Changes to a nanobody designed against biotin carboxyl carrier protein

The target was the biotin carboxyl carrier protein of acetyl-CoA carboxylase, possibly a single domain of it: MPRHEVVSPIPGVFYRRPDPDSPAFAEDGSTVTDDQTVGLVEVMKSFHQIQAGASGTLVEFLVGDEDEVDAGQPVAVVEIG

The starting nanobody, numbered sequentially rather than by an antibody scheme, was: EVQLVESGGGLVQAGGSLRLSCAASGSIGTVFLSRWYRQAPGKQRELVASIRSNGNTDYVDSVKGRFTISRDNAENTLYLQMNSLKPEDTAVYYCWDLRVGNHADPYWGQGTQVTVSS

Backbone model:
């Protein structure tokens, strides 16, 4: 099955949900479209969306809320199809 | 689409108080971050206060201890309580939201005028 790695385009602090008590922007196992927001990255008080980048099933997240990420770091996996 | 509508502005004497409201409507998504900005005549728009969905707040130094940002999620309304107002607080105040639905989108209100007389 083809797999697409969703990457952060910039370094920063990663969020998959608005707060600990809220649902994730996109849940594991859900169907996503390529332009759908699956996370945000905060850098210097600015927030940048991370889109799925492929249509398919969001299989898992590779990082958690408030984890630091590097530019190009994979944060999630989408199974295409 | 989200619409943000401010209210509560007006003319007030120095030392007075006002409470601004910003009501959100439409396909509103989940709020991640809300802010108040202000723009005085001939000046650049500046950040005044922020509130994250987790409740964390931040303020520009010139308003700390005088202004309070809060949100009522049940009413989808953002507030700015402004106490001990000074003439230099005179500006158009704008609310701003970053909301996440299918996409992460920022939204601006139309602004409400606050005028503080000496």
């Amino acid at each position: 099955m083809p797999r697409h790695e969703v990457v952060s385009p910039i370094p920063g602090v990663f969020y998959r949900r608005p707060d600990p008590d809220s649902p994730a922007f996109a849940e594991d196992g859900s169907t996503v479209t390529d332009d759908q927001t699956v996370g945000l990255v905060e850098v210097m008080k600015s927030f940048h969306q991370i889109q799925a980048g492929a249509s398919g099933t969001l299989v898992e997240f590779l990082v958690g809320d408030e984890d630091e990420v590097d530019a190009g770091q994979p944060v999630a996996v989408v199974e295409i199809g | 689409e989200v619409q943000l509508v401010e209210s509560g502005g007006g003319l007030v004497q120095a030392g007075g108080s006002l409470r601004l409201s910003c009501a959100a409507s439409g396909s509103i998504g989940t709020v991640f971050l809300s802010r108040w900005y202000r723009q005085a005549p001939g000046k650049q728009r500046e950040l005044v206060a922020s509130i994250r969905s987790n409740g964390n707040t931040d303020y520009v130094d010139s308003v700390k201890g005088r202004f309070t940002i809060s949100r009522d999620n049940a009413e989808n309304t953002l507030y700015l309580q402004m106490n001990s107002l000074k003439p230099e607080d005179t500006a158009v105040y704008y609310c701003w939201d970053l909301r996440v639905g299918n996409h992460a989108d920022p939204y601006w209100g139309q602004g409400t005028q606050v005028t503080v007389s000496s």

Every structure and every change in binding described here was predicted by computation, not measured.

1. With Arg52His in CDR2, the binder was predicted to be a far weaker hit than its parent, the starting design. Arg52 had made a hydrogen bond to the backbone of the target's Pro18, whereas the histidine variant could not be placed reliably on the target. Histidine is shorter and mostly uncharged, so it may have been unable to reach that backbone.

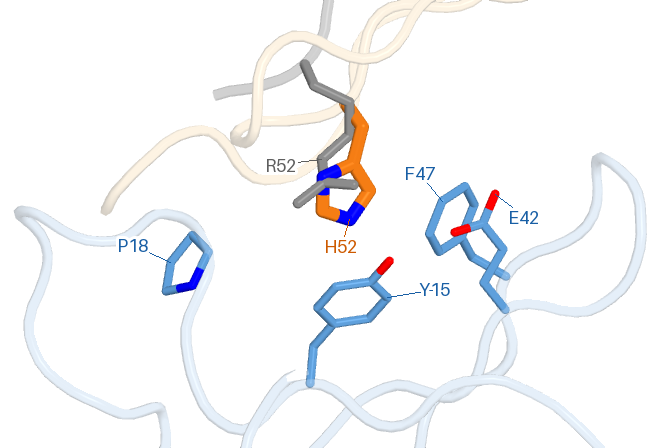
Arg52His near the target's Tyr15, Pro18, Glu42 and Phe47, with the old side chain in gray, the new one in orange and target residues in blue. These views use one predicted model apiece and draw its polar contacts as dashes; the text counts only contacts that most of the models share.

2. The verdict on Phe32Tyr in CDR1 together with Ala104Thr in CDR3 was greatly reduced predicted binding. Phe32 had nestled among the target's Tyr15, Pro18, Phe25, Leu40 and Phe47. Ala104 had lain against the target's Gln49 and hydrogen-bonded through its backbone to Thr37 and Gln49. No trustworthy complex emerged. A hydroxyl in a hydrophobic patch could have been costly, as could a branched side chain in place of a small one, but the effects could not be separated.

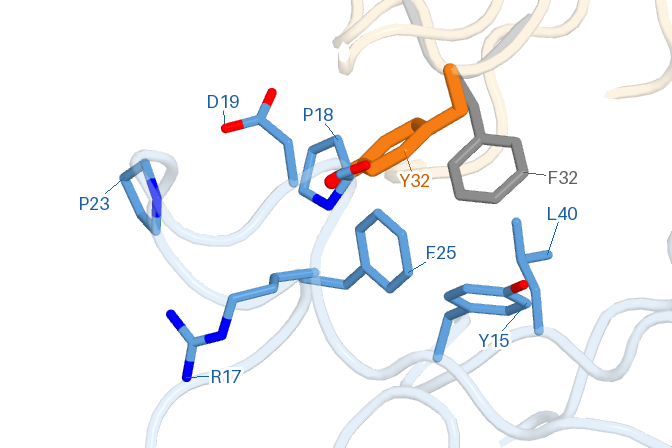
Phe32Tyr, overlaid on the parent's pose, with target residues including Tyr15, Pro18, Phe25 and Leu40.

3. Carrying Phe32His, the binder was severely impaired in predicted binding relative to the parent, and its position on the target became uncertain. Histidine kept a flat ring, but a smaller and more polar one. The patch around the target's Phe25, Leu40 and Phe47 apparently needed more than aromatic character.

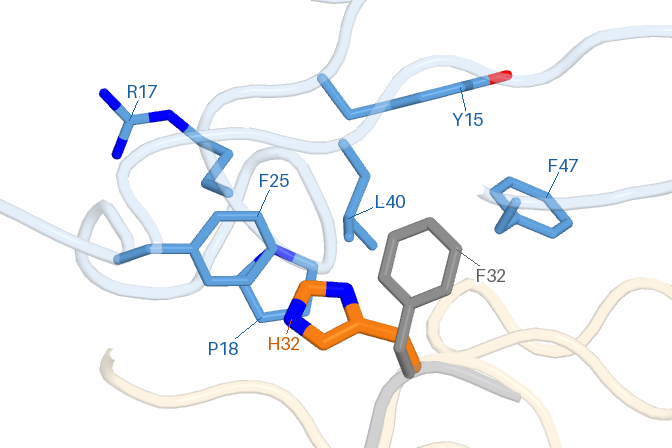
Phe32His, overlaid on the parent's pose, among the target's Tyr15, Pro18, Phe25, Leu40 and Phe47.

4. Given Ile28Ser in CDR1 and Asn102Pro in CDR3, predicted binding dropped sharply. Ile28 had made no consistent contact with the target. Asn102 had rested against the target's Gln36 and shared a backbone-to-backbone hydrogen bond with Thr37. The variant had no dependable binding mode. Proline lacks an amide hydrogen and restricts the backbone, which could have disturbed that pairing, though losing Ile28 might also have altered CDR1.

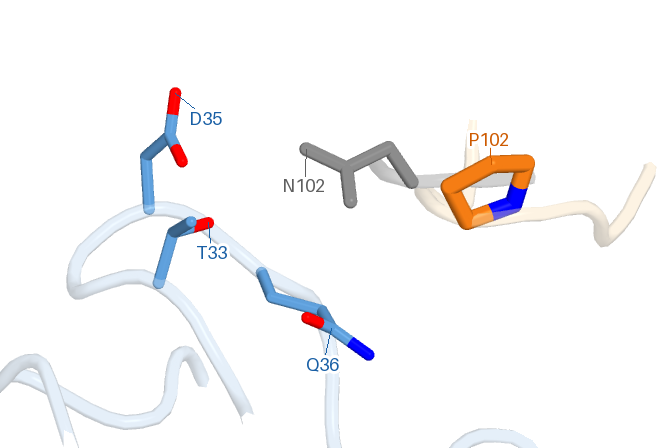
Asn102Pro beside the target's Thr33, Asp35 and Gln36.

5. With Thr30Val in CDR1, the binder was predicted to be a stronger hit than the parent. Both the old and the new residue lay against the target's Pro18. Valine has nearly the shape of threonine, with a methyl in place of the hydroxyl, and that probably suited the nonpolar proline ring better. This variant became the parent.

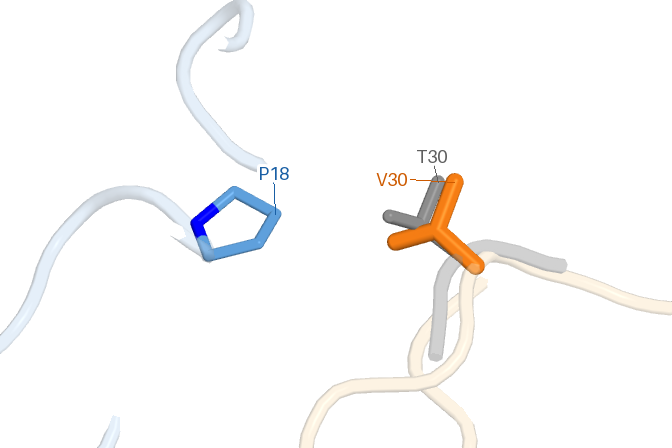
Thr30Val next to the target's Pro18.

6. The verdict on Phe32Ile was a large reduction in predicted binding, and the model no longer settled on a credible complex. Isoleucine is hydrophobic, but it is smaller than phenylalanine and branches near the backbone. It presumably could not cover the target surface that the ring had spanned, from Tyr15 and Pro18 to Leu40 and Phe47.

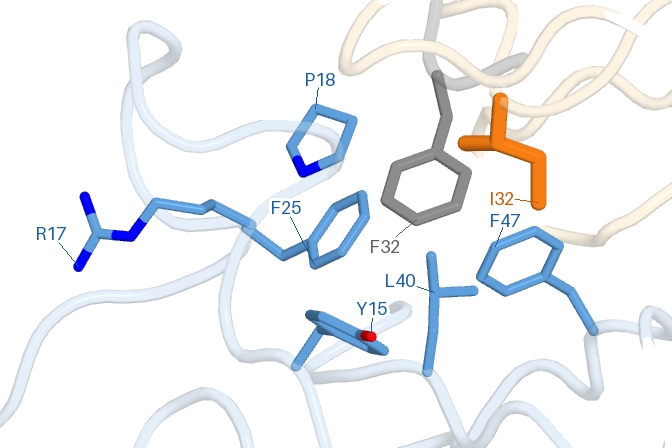
Phe32Ile among the target's Tyr15, Pro18, Phe25, Leu40 and Phe47.

7. Carrying Leu33Val in CDR1 and His103Gln in CDR3, the binder was improved in predicted binding over the parent. Val33 touched the target's Phe47, as leucine had. Gln103, like the histidine before it, both leaned on the target's Asp35 and hydrogen-bonded to it. A flexible, neutral amide is a reasonable partner for a carboxylate, but the unchanged contacts did not explain the gain, and neither change could be credited alone. Both were carried forward, with Val30, into the new parent.

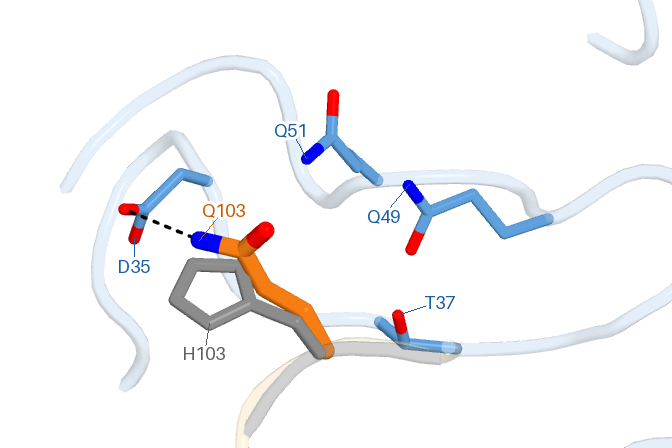
His103Gln with the target's Asp35, Thr37, Gln49 and Gln51.

8. Given Arg35Tyr in CDR1, predicted binding fell steeply. The binder's Arg35 had hydrogen-bonded to the backbone of the target's Lys45, in a loop. With tyrosine, there was no reliable placement from which to read contacts. A rigid ring probably could not present a hydrogen-bond donor where the long, flexible arginine had.

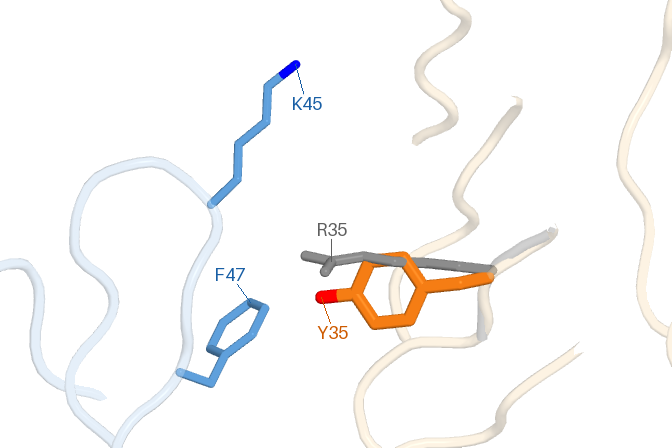
Arg35Tyr, overlaid on the parent's pose, near the target's Lys45 and Phe47.

9. With Gln103Glu, the binder was predicted to be a much weaker hit than the parent. The hydrogen bond to the target's Asp35 gave way to a close approach of negative charges. Elsewhere, the binder's Ala104 gained contact with the target's Thr37, while Arg52 lost its bond to the Pro18 backbone. Because glutamate and glutamine are almost identical in shape, repulsion and the loss of a donor were the likely causes.

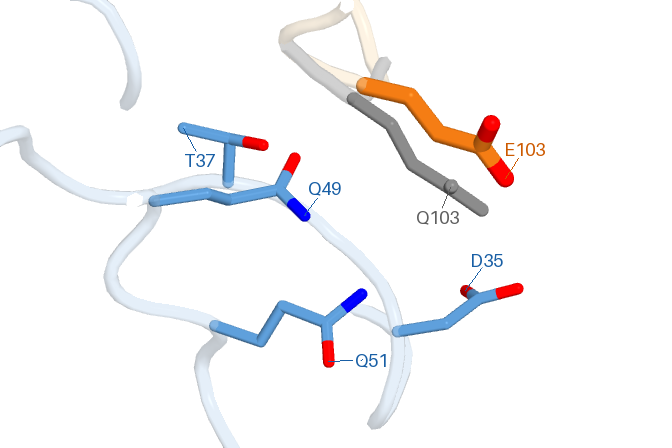
Gln103Glu with the target's Asp35, Thr37, Gln49 and Gln51.

10. The verdict on Asn102Asp was much poorer predicted binding, with the arrangement of the complex left in doubt. Aspartate could in principle have kept asparagine's backbone bond to the target's Thr37 and its contact with Gln36. However, it brought a negative charge toward the loop bearing the target's Asp35, which may have been unfavorable.

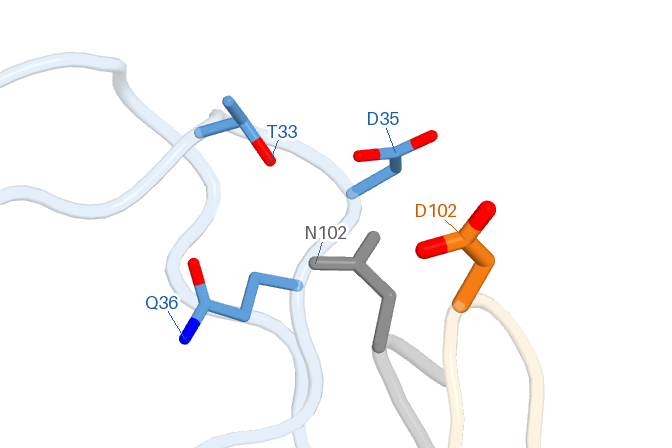
Asn102Asp, overlaid on the parent's pose, beside the target's Thr33, Asp35 and Gln36.

11. Carrying Val30Ile and Gln103Asn, the binder was heavily impaired in predicted binding compared with the parent. Ile30 still met the target's Pro18. The shorter Asn103 bonded to the backbone of the target's Asp35 and no longer lay against that residue. CDR2 also changed partners: Arg52 gave up the Pro18 backbone for a hydrogen bond to the target's Tyr15 and a salt bridge with Glu42, and Ser53 gained a hydrogen bond to Asp19. These new polar contacts evidently did not compensate, and the loss could not be assigned to either change.

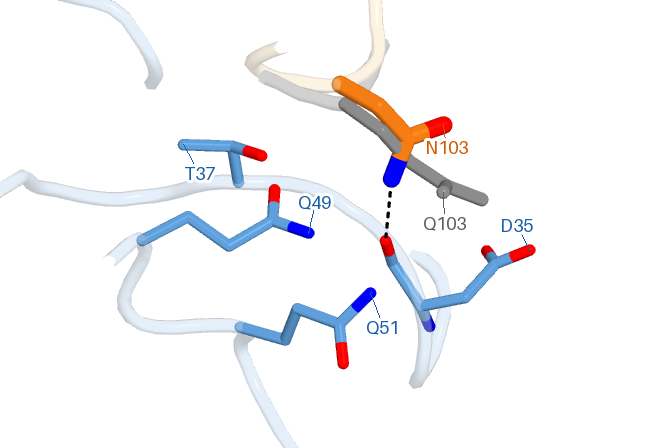
Gln103Asn with the target's Asp35, Thr37, Gln49 and Gln51.

12. Given Phe32Pro, predicted binding dropped far below the parent's, and no convincing complex was found. Proline's small ring folds back onto its own backbone instead of projecting outward. It would likely have left the target's hydrophobic patch largely uncovered, and it may also have bent CDR1.

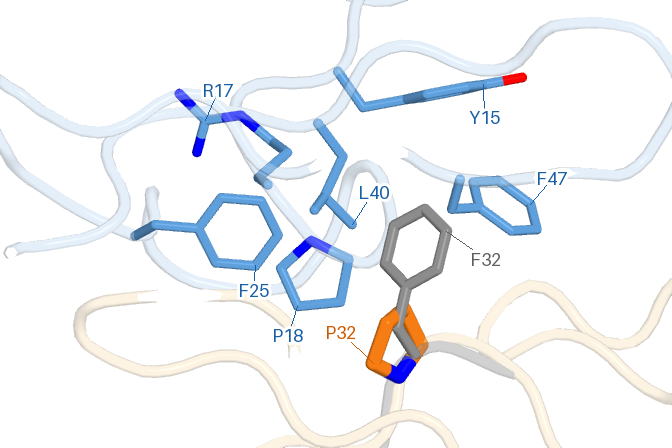
Phe32Pro, overlaid on the parent's pose, among the target's Tyr15, Pro18, Phe25, Leu40 and Phe47.

13. With Val31Asp in CDR1, the binder was predicted to be a far weaker hit than the parent. Val31 had only grazed the target's Pro18, yet the variant could not be positioned with any assurance. So slight a contact did not account for the result. Valine may instead have supported the loop that presented the neighboring Phe32.

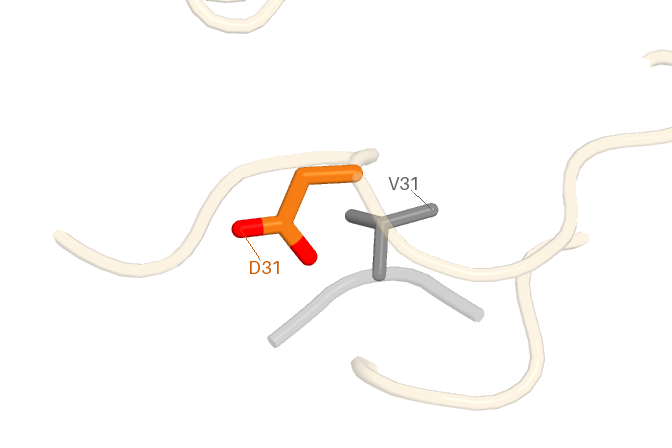
Val31Asp, overlaid on the parent's pose, with no target residue near enough to be drawn.

14. The verdict on Gln103Tyr was sharply reduced predicted binding. Tyrosine still touched the target's Asp35 but made no hydrogen bond to it, and the binder's adjacent Asn102 lost contact with the target's Gln36. Histidine and glutamine had both made that bond, which suggested that a well-placed donor mattered more here than bulk.

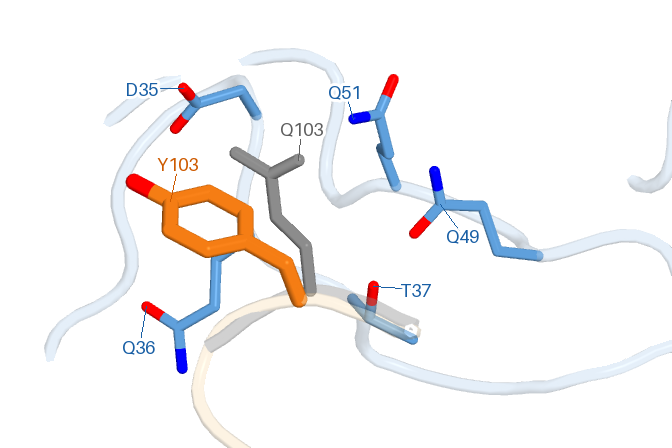
Gln103Tyr with the target's Asp35, Gln36, Thr37, Gln49 and Gln51.

15. Carrying Arg52Asn, the binder was greatly impaired in predicted binding relative to the parent, and its orientation on the target was unresolved. Asparagine can donate a hydrogen bond but, like histidine, lacks arginine's length and dependable positive charge. Either property might have been needed where Arg52 met the backbone of the target's Pro18.

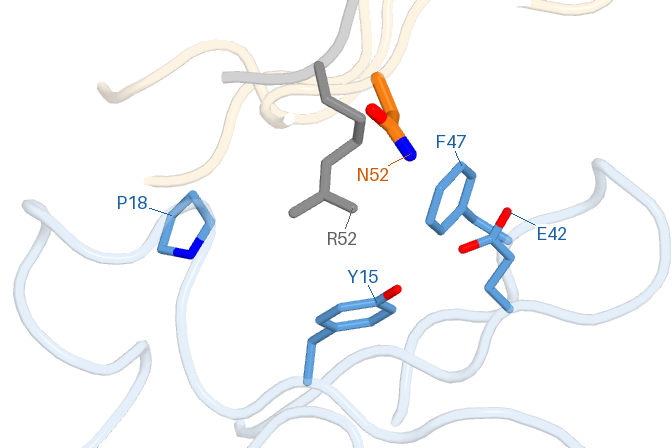
Arg52Asn near the target's Tyr15, Pro18, Glu42 and Phe47.

16. Given Phe32Asp and Arg35Ser, both in CDR1, predicted binding plunged, leaving no believable model of the complex. Aspartate put a short, charged group where a ring had met the target's hydrophobic patch, and serine was probably too short to reach the backbone of the target's Lys45. Either could have been enough, since other changes at each position had been very costly alone.

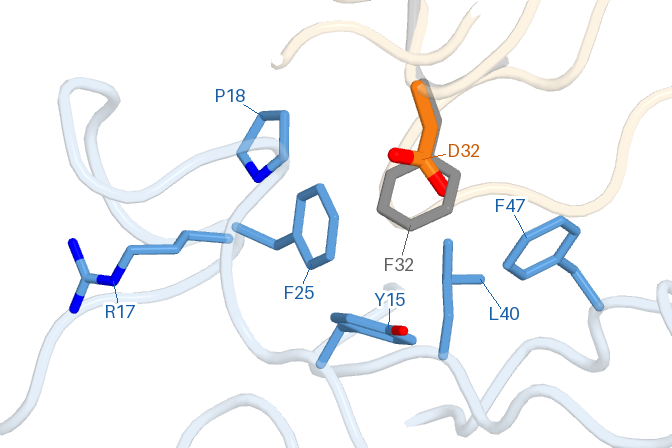
Phe32Asp, overlaid on the parent's pose, among the target's Tyr15, Pro18, Phe25, Leu40 and Phe47.

The best design overall was variant 7, which combined Thr30Val, Leu33Val and His103Gln. It was predicted to bind far better than the starting design, although its interface was modelled with only moderate confidence.

Its sequence was: EVQLVESGGGLVQAGGSLRLSCAASGSIGVVFVSRWYRQAPGKQRELVASIRSNGNTDYVDSVKGRFTISRDNAENTLYLQMNSLKPEDTAVYYCWDLRVGNQADPYWGQGTQVTVSS

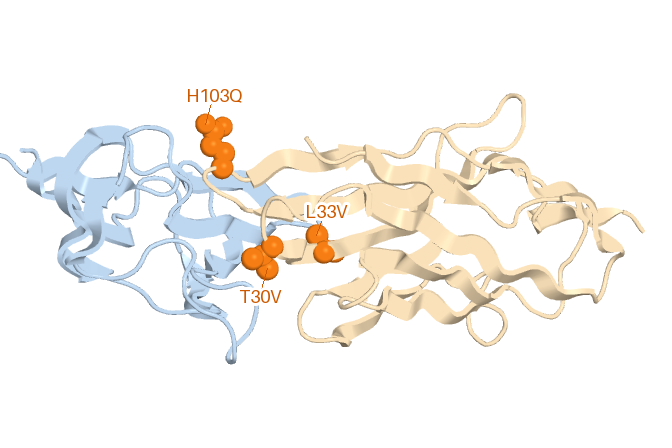
The whole final complex, with the target in pale blue, the binder in pale orange and the side chains that differ from the start as orange spheres.

What the predictions favored against this target was a hydrophobic center bordered by well-placed hydrogen bonds. Binder position 32 called for phenylalanine, covering the target's Tyr15, Pro18, Phe25, Leu40 and Phe47, and no replacement tried there was tolerated. Around it, valine was preferred to threonine at position 30, against Pro18. The binder's Val33 and Leu98 met Phe47, while Val100 met Phe25 and Thr37, although positions 98 and 100 were never varied.

At the border, the predictions favored arginine at binder positions 35 and 52, reaching the target backbone at Lys45 and Pro18, respectively. The binder's Ser53 also bonded to the Pro18 backbone, and Asp58 formed a salt bridge with Lys45 in the final model. In CDR3, the favored arrangement had Asn102 and Ala104 making backbone hydrogen bonds to the target's Thr37, Ala104 also engaging Gln49, and a neutral donor, Gln103, reaching Asp35.

The changes to avoid, according to the predictions, were smaller or more polar residues at binder position 32, shorter or ring-bearing substitutes for either arginine, and a bulky tyrosine at 103. Negative charge was disfavored as well, both at 102 and 103, near the target's Asp35, and at 31, despite that residue's minimal contact with the target.